# Mutating a nanobody against an anti-anti-sigma factor

The target is an anti-anti-sigma factor from the Bacteroidota/Chlorobiota group.

Target sequence: MEFKTENIELNGQTFTSVILDDESPGLSKLSELKQIILEKLETGQKFIAIDLGSVSNMNSSGLGILISCLKSVKEFQGEFVLLNPCDKLRHIFQITKLDSVFNII

Starting nanobody: QVQLVESGGGLVQAGGSLTLSCVASGRTFSIVAMGWFRQAPGKEREFVAAIYIEVDHINYADSVKGRFTISRDDAKNTVYLQMNSLKPEETAVYYCAAWDFGIGSPVGTIYHYWGQGTQVTVSS

Here is the predicted structure of the unmutated complex.
Amino acid sequence: MEFKTENIELNGQTFTSVILDDESPGLSKLSELKQIILEKLETGQKFIAIDLGSVSNMNSSGLGILISCLKSVKEFQGEFVLLNPCDKLRHIFQITKLDSVFNII
Amino acid sequence: QVQLVESGGGLVQAGGSLTLSCVASGRTFSIVAMGWFRQAPGKEREFVAAIYIEVDHINYADSVKGRFTISRDDAKNTVYLQMNSLKPEETAVYYCAAWDFGIGSPVGTIYHYWGQGTQVTVSS
Repeated sequence: MEFKTENIELNGQTFTSVILDDESPGLSKLSELKQIILEKLETGQKFIAIDLGSVSNMNSSGLGILISCLKSVKEFQGEFVLLNPCDKLRHIFQITKLDSVFNII
Repeated sequence: QVQLVESGGGLVQAGGSLTLSCVASGRTFSIVAMGWFRQAPGKEREFVAAIYIEVDHINYADSVKGRFTISRDDAKNTVYLQMNSLKPEETAVYYCAAWDFGIGSPVGTIYHYWGQGTQVTVSS
């Protein structure tokens, strides 16, 4: 039981939201998150969200794992959304230009 | 380690075109983005364009939108920058850079590998 999940509604579509409850997730934690997302995709859950509400920082390798998650969801013809980033994390997305890559709510 | 080698720079008249190439070699499997930056004499290095390889997303600096095109040949591990309608103020050394997600770096910079640069000179 590494990650809590819940169903949420976005634009009339049910998403599986995976909650990342680590303030500064490292490569190991994010690699586990990637594996969970792959398992959900393989069982037919194509609408994936990651709840970033507890995250206050993320380094460049963590950002790269998020891109890898997006790639996997797109390969399964799904949608990938990042939820609830705090202002600091939103700023990180802006300065790395990832705010145009990800769908952030 | 990743090595980046730029080519295609040179002298061109204003309104002209050039295509820059950047060949990546070495351990490229963890490269998620490649981009172009430029630095004019006495100025800070500035972003020009980037391609996010695994998600087919491209970003441009506002100053080059519609005139520059970034593209990639996956088979050659090569990124190109087609520069059209060049202006004299775009005279600079152009650098290729790569983001390696296997290297954790602090907030503010994600590009870990840099080429030697190629000079572009746009004459009036």

Every structure and outcome here is a computed prediction, with no experimental confirmation.

## V32P, E54D, G104L and I110D

Do the binder mutations V32P, E54D, G104L and I110D leave affinity intact?

Result: No, predicted affinity drops sharply, and the starting design remains the current lead. The variant cannot be placed reliably on the target. Binder Ile110 originally rests against target Ser60 and Thr96, where burying an aspartate may be costly, but any of the four mutations could be responsible.

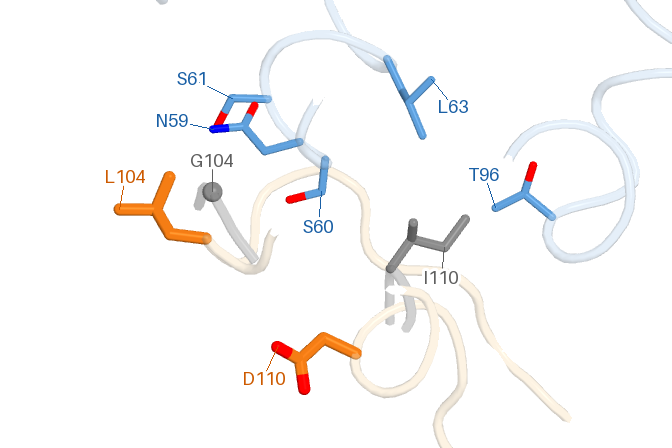
G104L and I110D near target Ser60 and Thr96, with old side chains gray, new ones orange and target residues blue. Here and below, any dashes link polar atoms that lie close in one sampled model; some don't hold up in repeat predictions, and the text doesn't count them.

## Y52F

Does Y52F cost us anything in binding?

Result: No, predicted binding holds about level, and the current lead stays. In CDR2, phenylalanine gives up tyrosine's hydrogen bond to the target's Thr96 backbone, keeps its contacts with Leu98 and Val101, and adds Lys97. The hydroxyl appears dispensable.

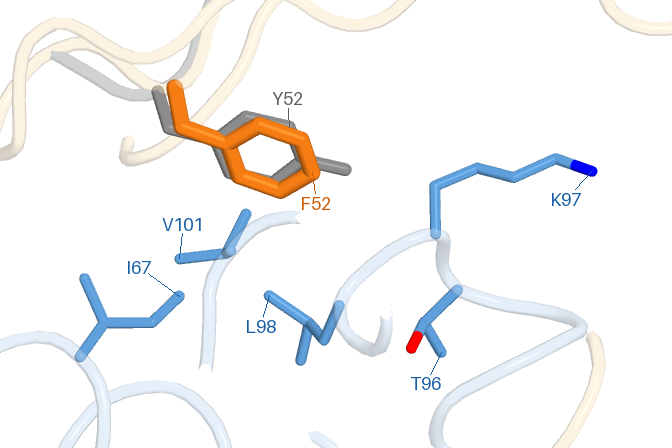
Y52F beside target Thr96, Lys97, Leu98 and Val101.

## W99G

Can the W99G variant out-bind the current lead?

Result: No, it is predicted to fall far short. Trp99 in CDR3 covers target Ser60, Leu63, Gly64, Ile67 and Leu98. Glycine yields no dependable complex, probably because it leaves this largely hydrophobic patch bare and loosens the loop.

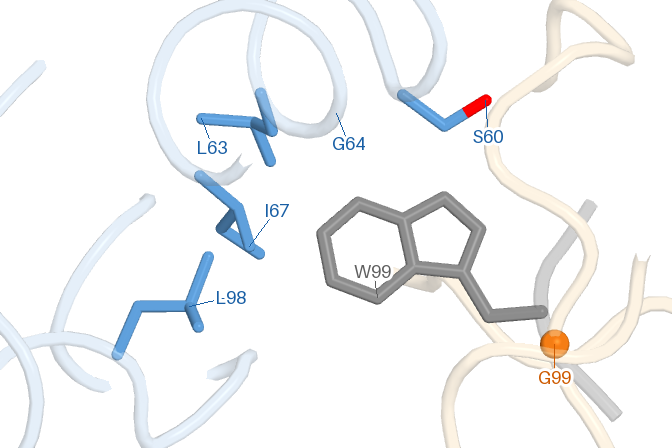
W99G against target Leu63, Gly64, Ile67 and Leu98.

## G108E and I110L

Do G108E and I110L leave affinity unchanged?

Result: No, predicted affinity actually increases, and both are kept. Binder Leu110 meets target Ser60 and Thr96 as isoleucine did, while Glu108 finds no lasting partner. Nearby, binder Val107 gains contact with target Thr96, so the loop may sit better, though neither mutation is tested alone.

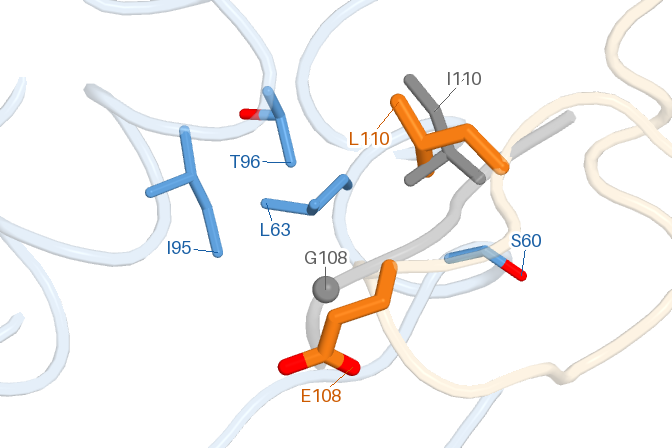
I110L and G108E near target Ser60, Ile95 and Thr96.

## V107P

Does V107P cost us any binding?

Result: No, it gains predicted binding and joins the current lead. Valine touches target Asn59, Ile92, Ile95 and Thr96; proline retains only Ile92, and binder Phe101 leaves target Gly64. However, the binder backbone at 101 and 104 now hydrogen-bonds to target Ser61, and binder Glu108 reaches target Ile95. Proline may hold CDR3 in a shape that helps its neighbours.

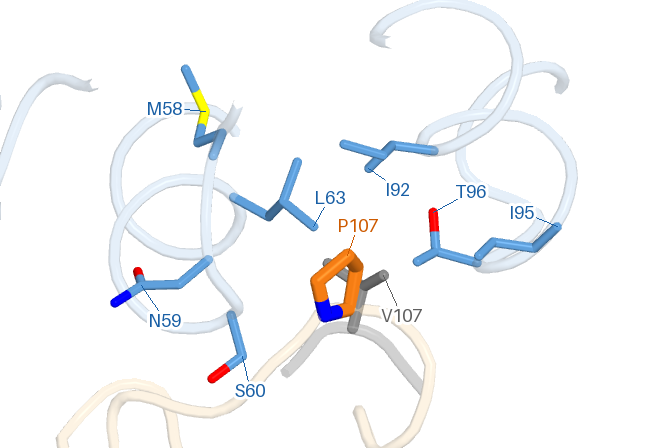
V107P beside target Asn59, Ile92, Ile95 and Thr96.

## H112Q

Can the H112Q variant out-bind the current lead?

Result: No, it ties in the prediction and is set aside. Histidine only grazes target Ser60, whereas glutamine hydrogen-bonds to it, and binder Trp99 also settles against it. The new bond may merely replace one with water.

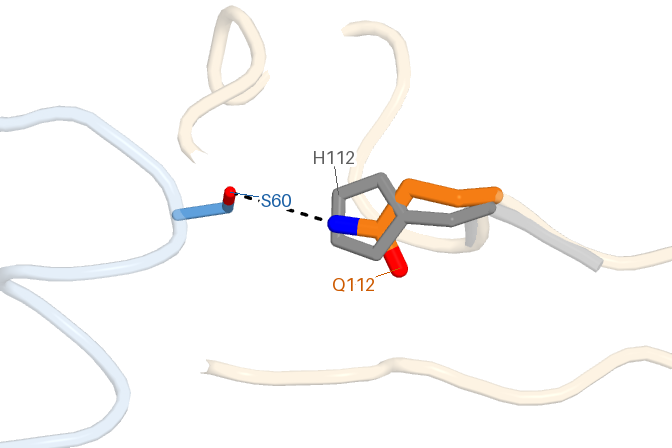
H112Q next to target Ser60.

## F101W and L110S

Do F101W and L110S leave affinity intact?

Result: No, predicted affinity drops. Binder position 101 loses its backbone hydrogen bond to target Ser61, and the small, polar Ser110 hardly reaches target Ser60 and Thr96. Binder Trp99 shifts toward those two residues and away from target Gly64 and Ile67. Either mutation could be disturbing the fit.

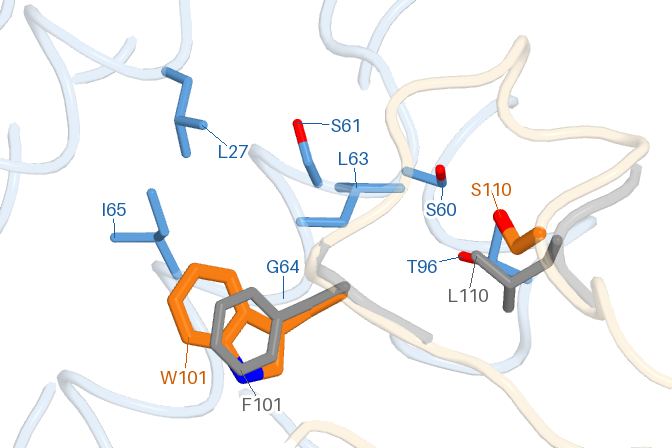
F101W and L110S near target Ser60, Ser61, Gly64 and Thr96.

## I103Q and P107R

Do I103Q and P107R cost us anything in binding?

Result: Yes, much of the predicted binding is lost, and no reliable complex emerges. In the current lead, Ile103 bonds through its backbone to target Ser60 and Ser61, and Pro107 lies against target Ile92. A long, charged arginine plausibly suits that hydrophobic spot poorly, though I103Q may contribute.

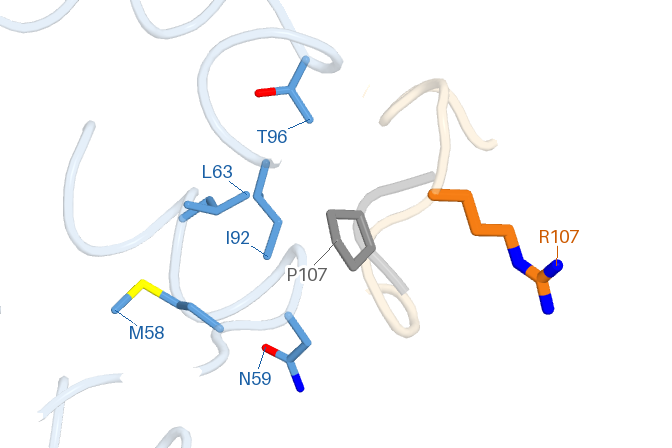
P107R near target Leu63, Ile92 and Thr96.

## S30N, E54L and G102S

Can a variant with S30N, E54L and G102S out-bind the current lead?

Result: Yes, it is predicted to, and all three carry forward. Binder position 54 trades a salt bridge with target Lys71 for nonpolar contact spanning Ile67 and Lys71. That may outweigh the loss of backbone bonds from binder 101 and 104 to target Ser61. Binder Asn30 and Ser102 make no persistent contact but could act indirectly.

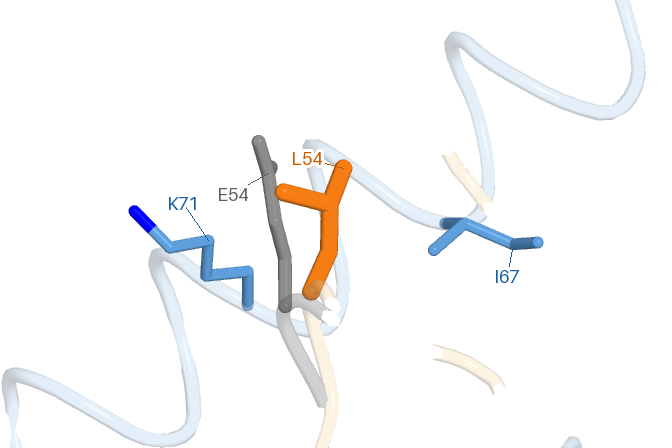
E54L beside target Ile67 and Lys71.

## V32T, S105N and P107R

Do V32T, S105N and P107R leave affinity intact?

Result: No, predicted affinity falls steeply. Binder Ser105 grips target Ser60 through both backbone and hydroxyl; asparagine keeps only part of the backbone bonding, and binder His112 lets go of that serine too. Binder Arg107 loses target Ile92, while Thr32 preserves valine's contact with target Ile67, so the CDR3 mutations seem the likelier causes.

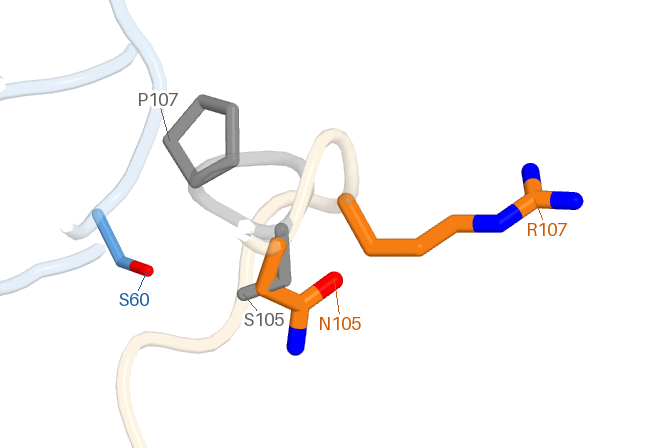
P107R and S105N with target Ser60, the old binder overlaid on the new pose.

## V55G and P107V

Do V55G and P107V cost us any binding?

Result: Yes, predicted binding weakens. Glycine gives up binder Val55's contacts with target Ile67, Leu70 and Lys71 and its backbone bond to Lys74. Binder Val107 touches target Asn59, Leu63 and Thr96 instead of Ile92. Valine has already fared worse than proline there, so both mutations may hurt.

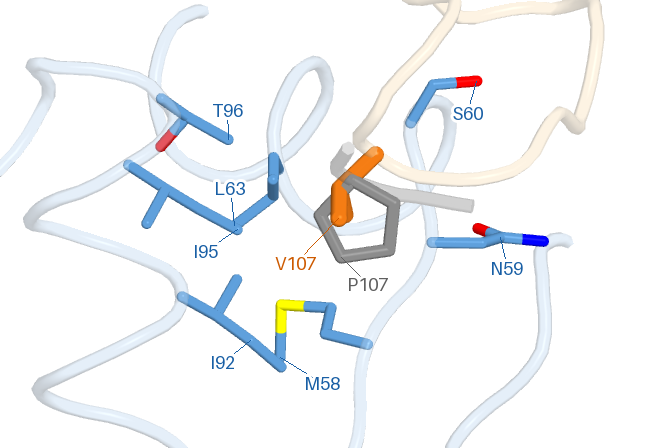
P107V among target Asn59, Leu63, Ile92 and Thr96.

## I58T, F101P and H112Q

Can a variant with I58T, F101P and H112Q out-bind the current lead?

Result: Yes, in the prediction it can, and all three are kept. Binder Pro101 stays against target Gly64, and the backbone at 101 and 104 regains its bonds to target Ser61, perhaps because proline steadies the loop. Binder Gln112 bonds to target Ser60, as histidine does by this stage, and Thr58 has no regular target partner. The trial cannot divide the credit.

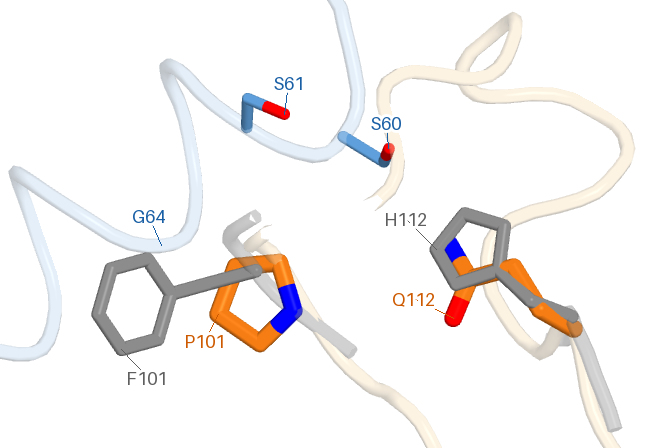
F101P and H112Q near target Ser60, Ser61 and Gly64.

## L54F, I103Y, P107D and L110F

Do L54F, I103Y, P107D and L110F leave affinity intact?

Result: No, predicted affinity drops sharply, and the binder's placement is too uncertain to reveal new contacts. The aromatic rings may crowd sites beside target Ile67, Ser60 and Thr96, while aspartate brings a charge to where proline meets target Ile92.

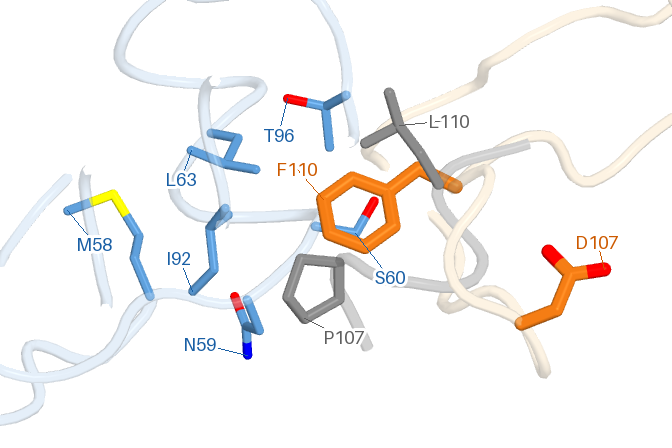
L110F and P107D near target Ser60, Ile92 and Thr96.

## L54R, I103Y and S105G

Do L54R, I103Y and S105G cost us anything in binding?

Result: Yes, predicted binding declines. Binder Arg54 loses target Ile67 and sits against the like-charged Lys71. Target Ser60 loses its bonds from binder positions 103 and 112, and binder Gly105 offers it only the backbone-to-backbone link. Both sites plausibly contribute.

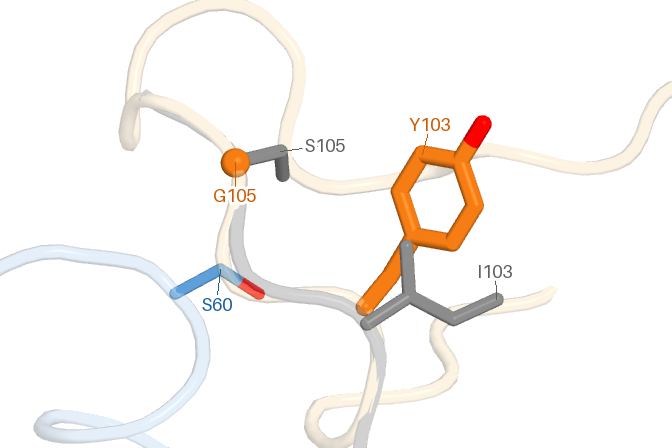
S105G and I103Y around target Ser60.

## L54F, S105V and P107M

Can a variant with L54F, S105V and P107M out-bind the current lead?

Result: No, its predicted binding falls far short. Binder Val105 keeps the backbone bonds to target Ser60 but has no hydroxyl to offer. In CDR2, Phe54 loses target Ile67 and Val55 loses its bond to target Lys74. Binder Met107 reaches beyond target Ile92 to Met58, Asn59 and Leu63, so broader contact alone does not ensure a gain.

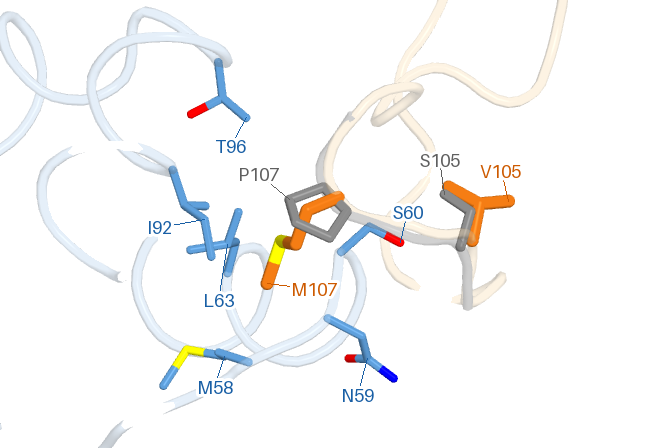
P107M and S105V near target Met58, Ser60, Leu63 and Ile92.

## N59Q, S105Q and P107D

Do N59Q, S105Q and P107D leave affinity intact?

Result: No, predicted affinity is far lower. Binder Gln105 only brushes target Ser60, Asp107 leaves target Ile92, and the backbone bonds from binder 103 and 104 disappear, suggesting a displaced CDR3. Binder Gln59 still bonds to target Ser100 but no longer to the Lys97 backbone.

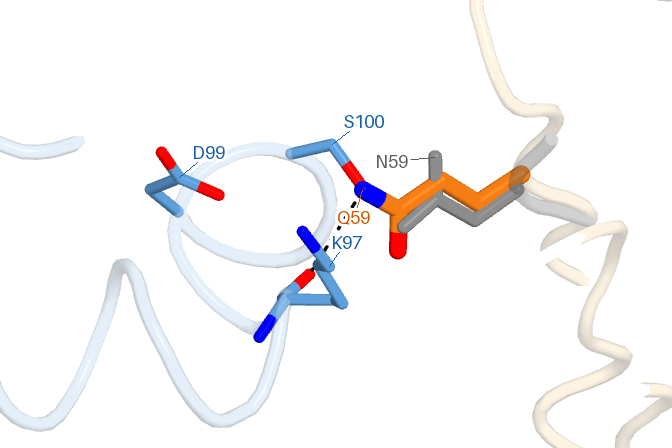
N59Q beside target Lys97, Asp99 and Ser100.

## M34I, Y52F, G104A and S105T

Do M34I, Y52F, G104A and S105T cost us any binding?

Result: No, they gain predicted binding, and the variant becomes the current lead. Binder Thr105 retains a hydroxyl and all of serine's bonds to target Ser60, while Ala104 keeps the backbone bond to target Ser61. Binder Phe52 adds target Ile67 and Lys97 to Leu98 and Val101, and binder Ile34 stays off the interface. Y52F alone was neutral earlier, so the gain may depend on the other mutations or the changed surroundings.

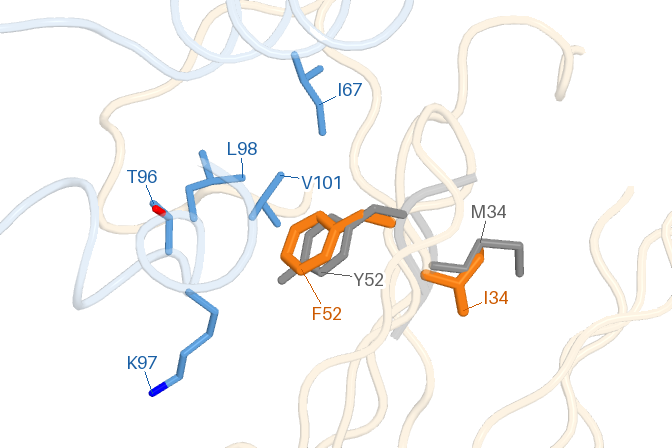
Y52F and M34I with target Ile67, Lys97, Leu98 and Val101.

## The resulting design

This variant is the best overall, with a confidently modelled interface and far better predicted binding than the start.

Final sequence: QVQLVESGGGLVQAGGSLTLSCVASGRTFNIVAIGWFRQAPGKEREFVAAIFILVDHTNYADSVKGRFTISRDDAKNTVYLQMNSLKPEETAVYYCAAWDPSIATPPETLYQYWGQGTQVTVSS

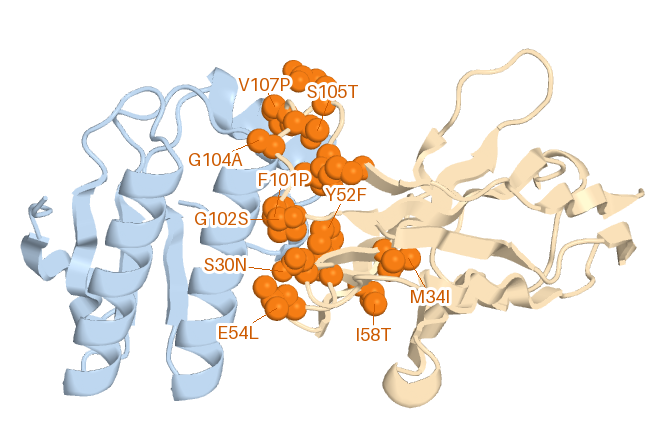
The whole final complex, with the target pale blue, the binder pale orange and side chains that differ from the start as orange spheres.

## What does this target want from a binder?

The predictions favor a CDR3 that hydrogen-bonds to target Ser60 and Ser61, using the backbone at 101 and 103 to 105 plus a small hydroxyl side chain, serine or threonine, at 105. Around that network they favor Trp99 over the target's hydrophobic patch, leucine at 110 against target Thr96, and proline at 107 and perhaps 101, probably for loop shape.

In CDR2, they favor an aromatic ring at 52 and aliphatic side chains at 54 and 55, together covering target Ile67, Leu70, Lys71, Leu98 and Val101. Binder His57 and Asn59 supply hydrogen bonds to target Ser100, and framework Phe47 rests on target Lys97.

The clearest thing to avoid is stripping away the binder's Trp99 side chain. Designs also fare worse with a charge at 107, no hydroxyl at 105, glycine at 55, serine or aspartate at 110, glutamine or tyrosine at 103, or phenylalanine or arginine at 54, although those warnings all come from mutations made in combination.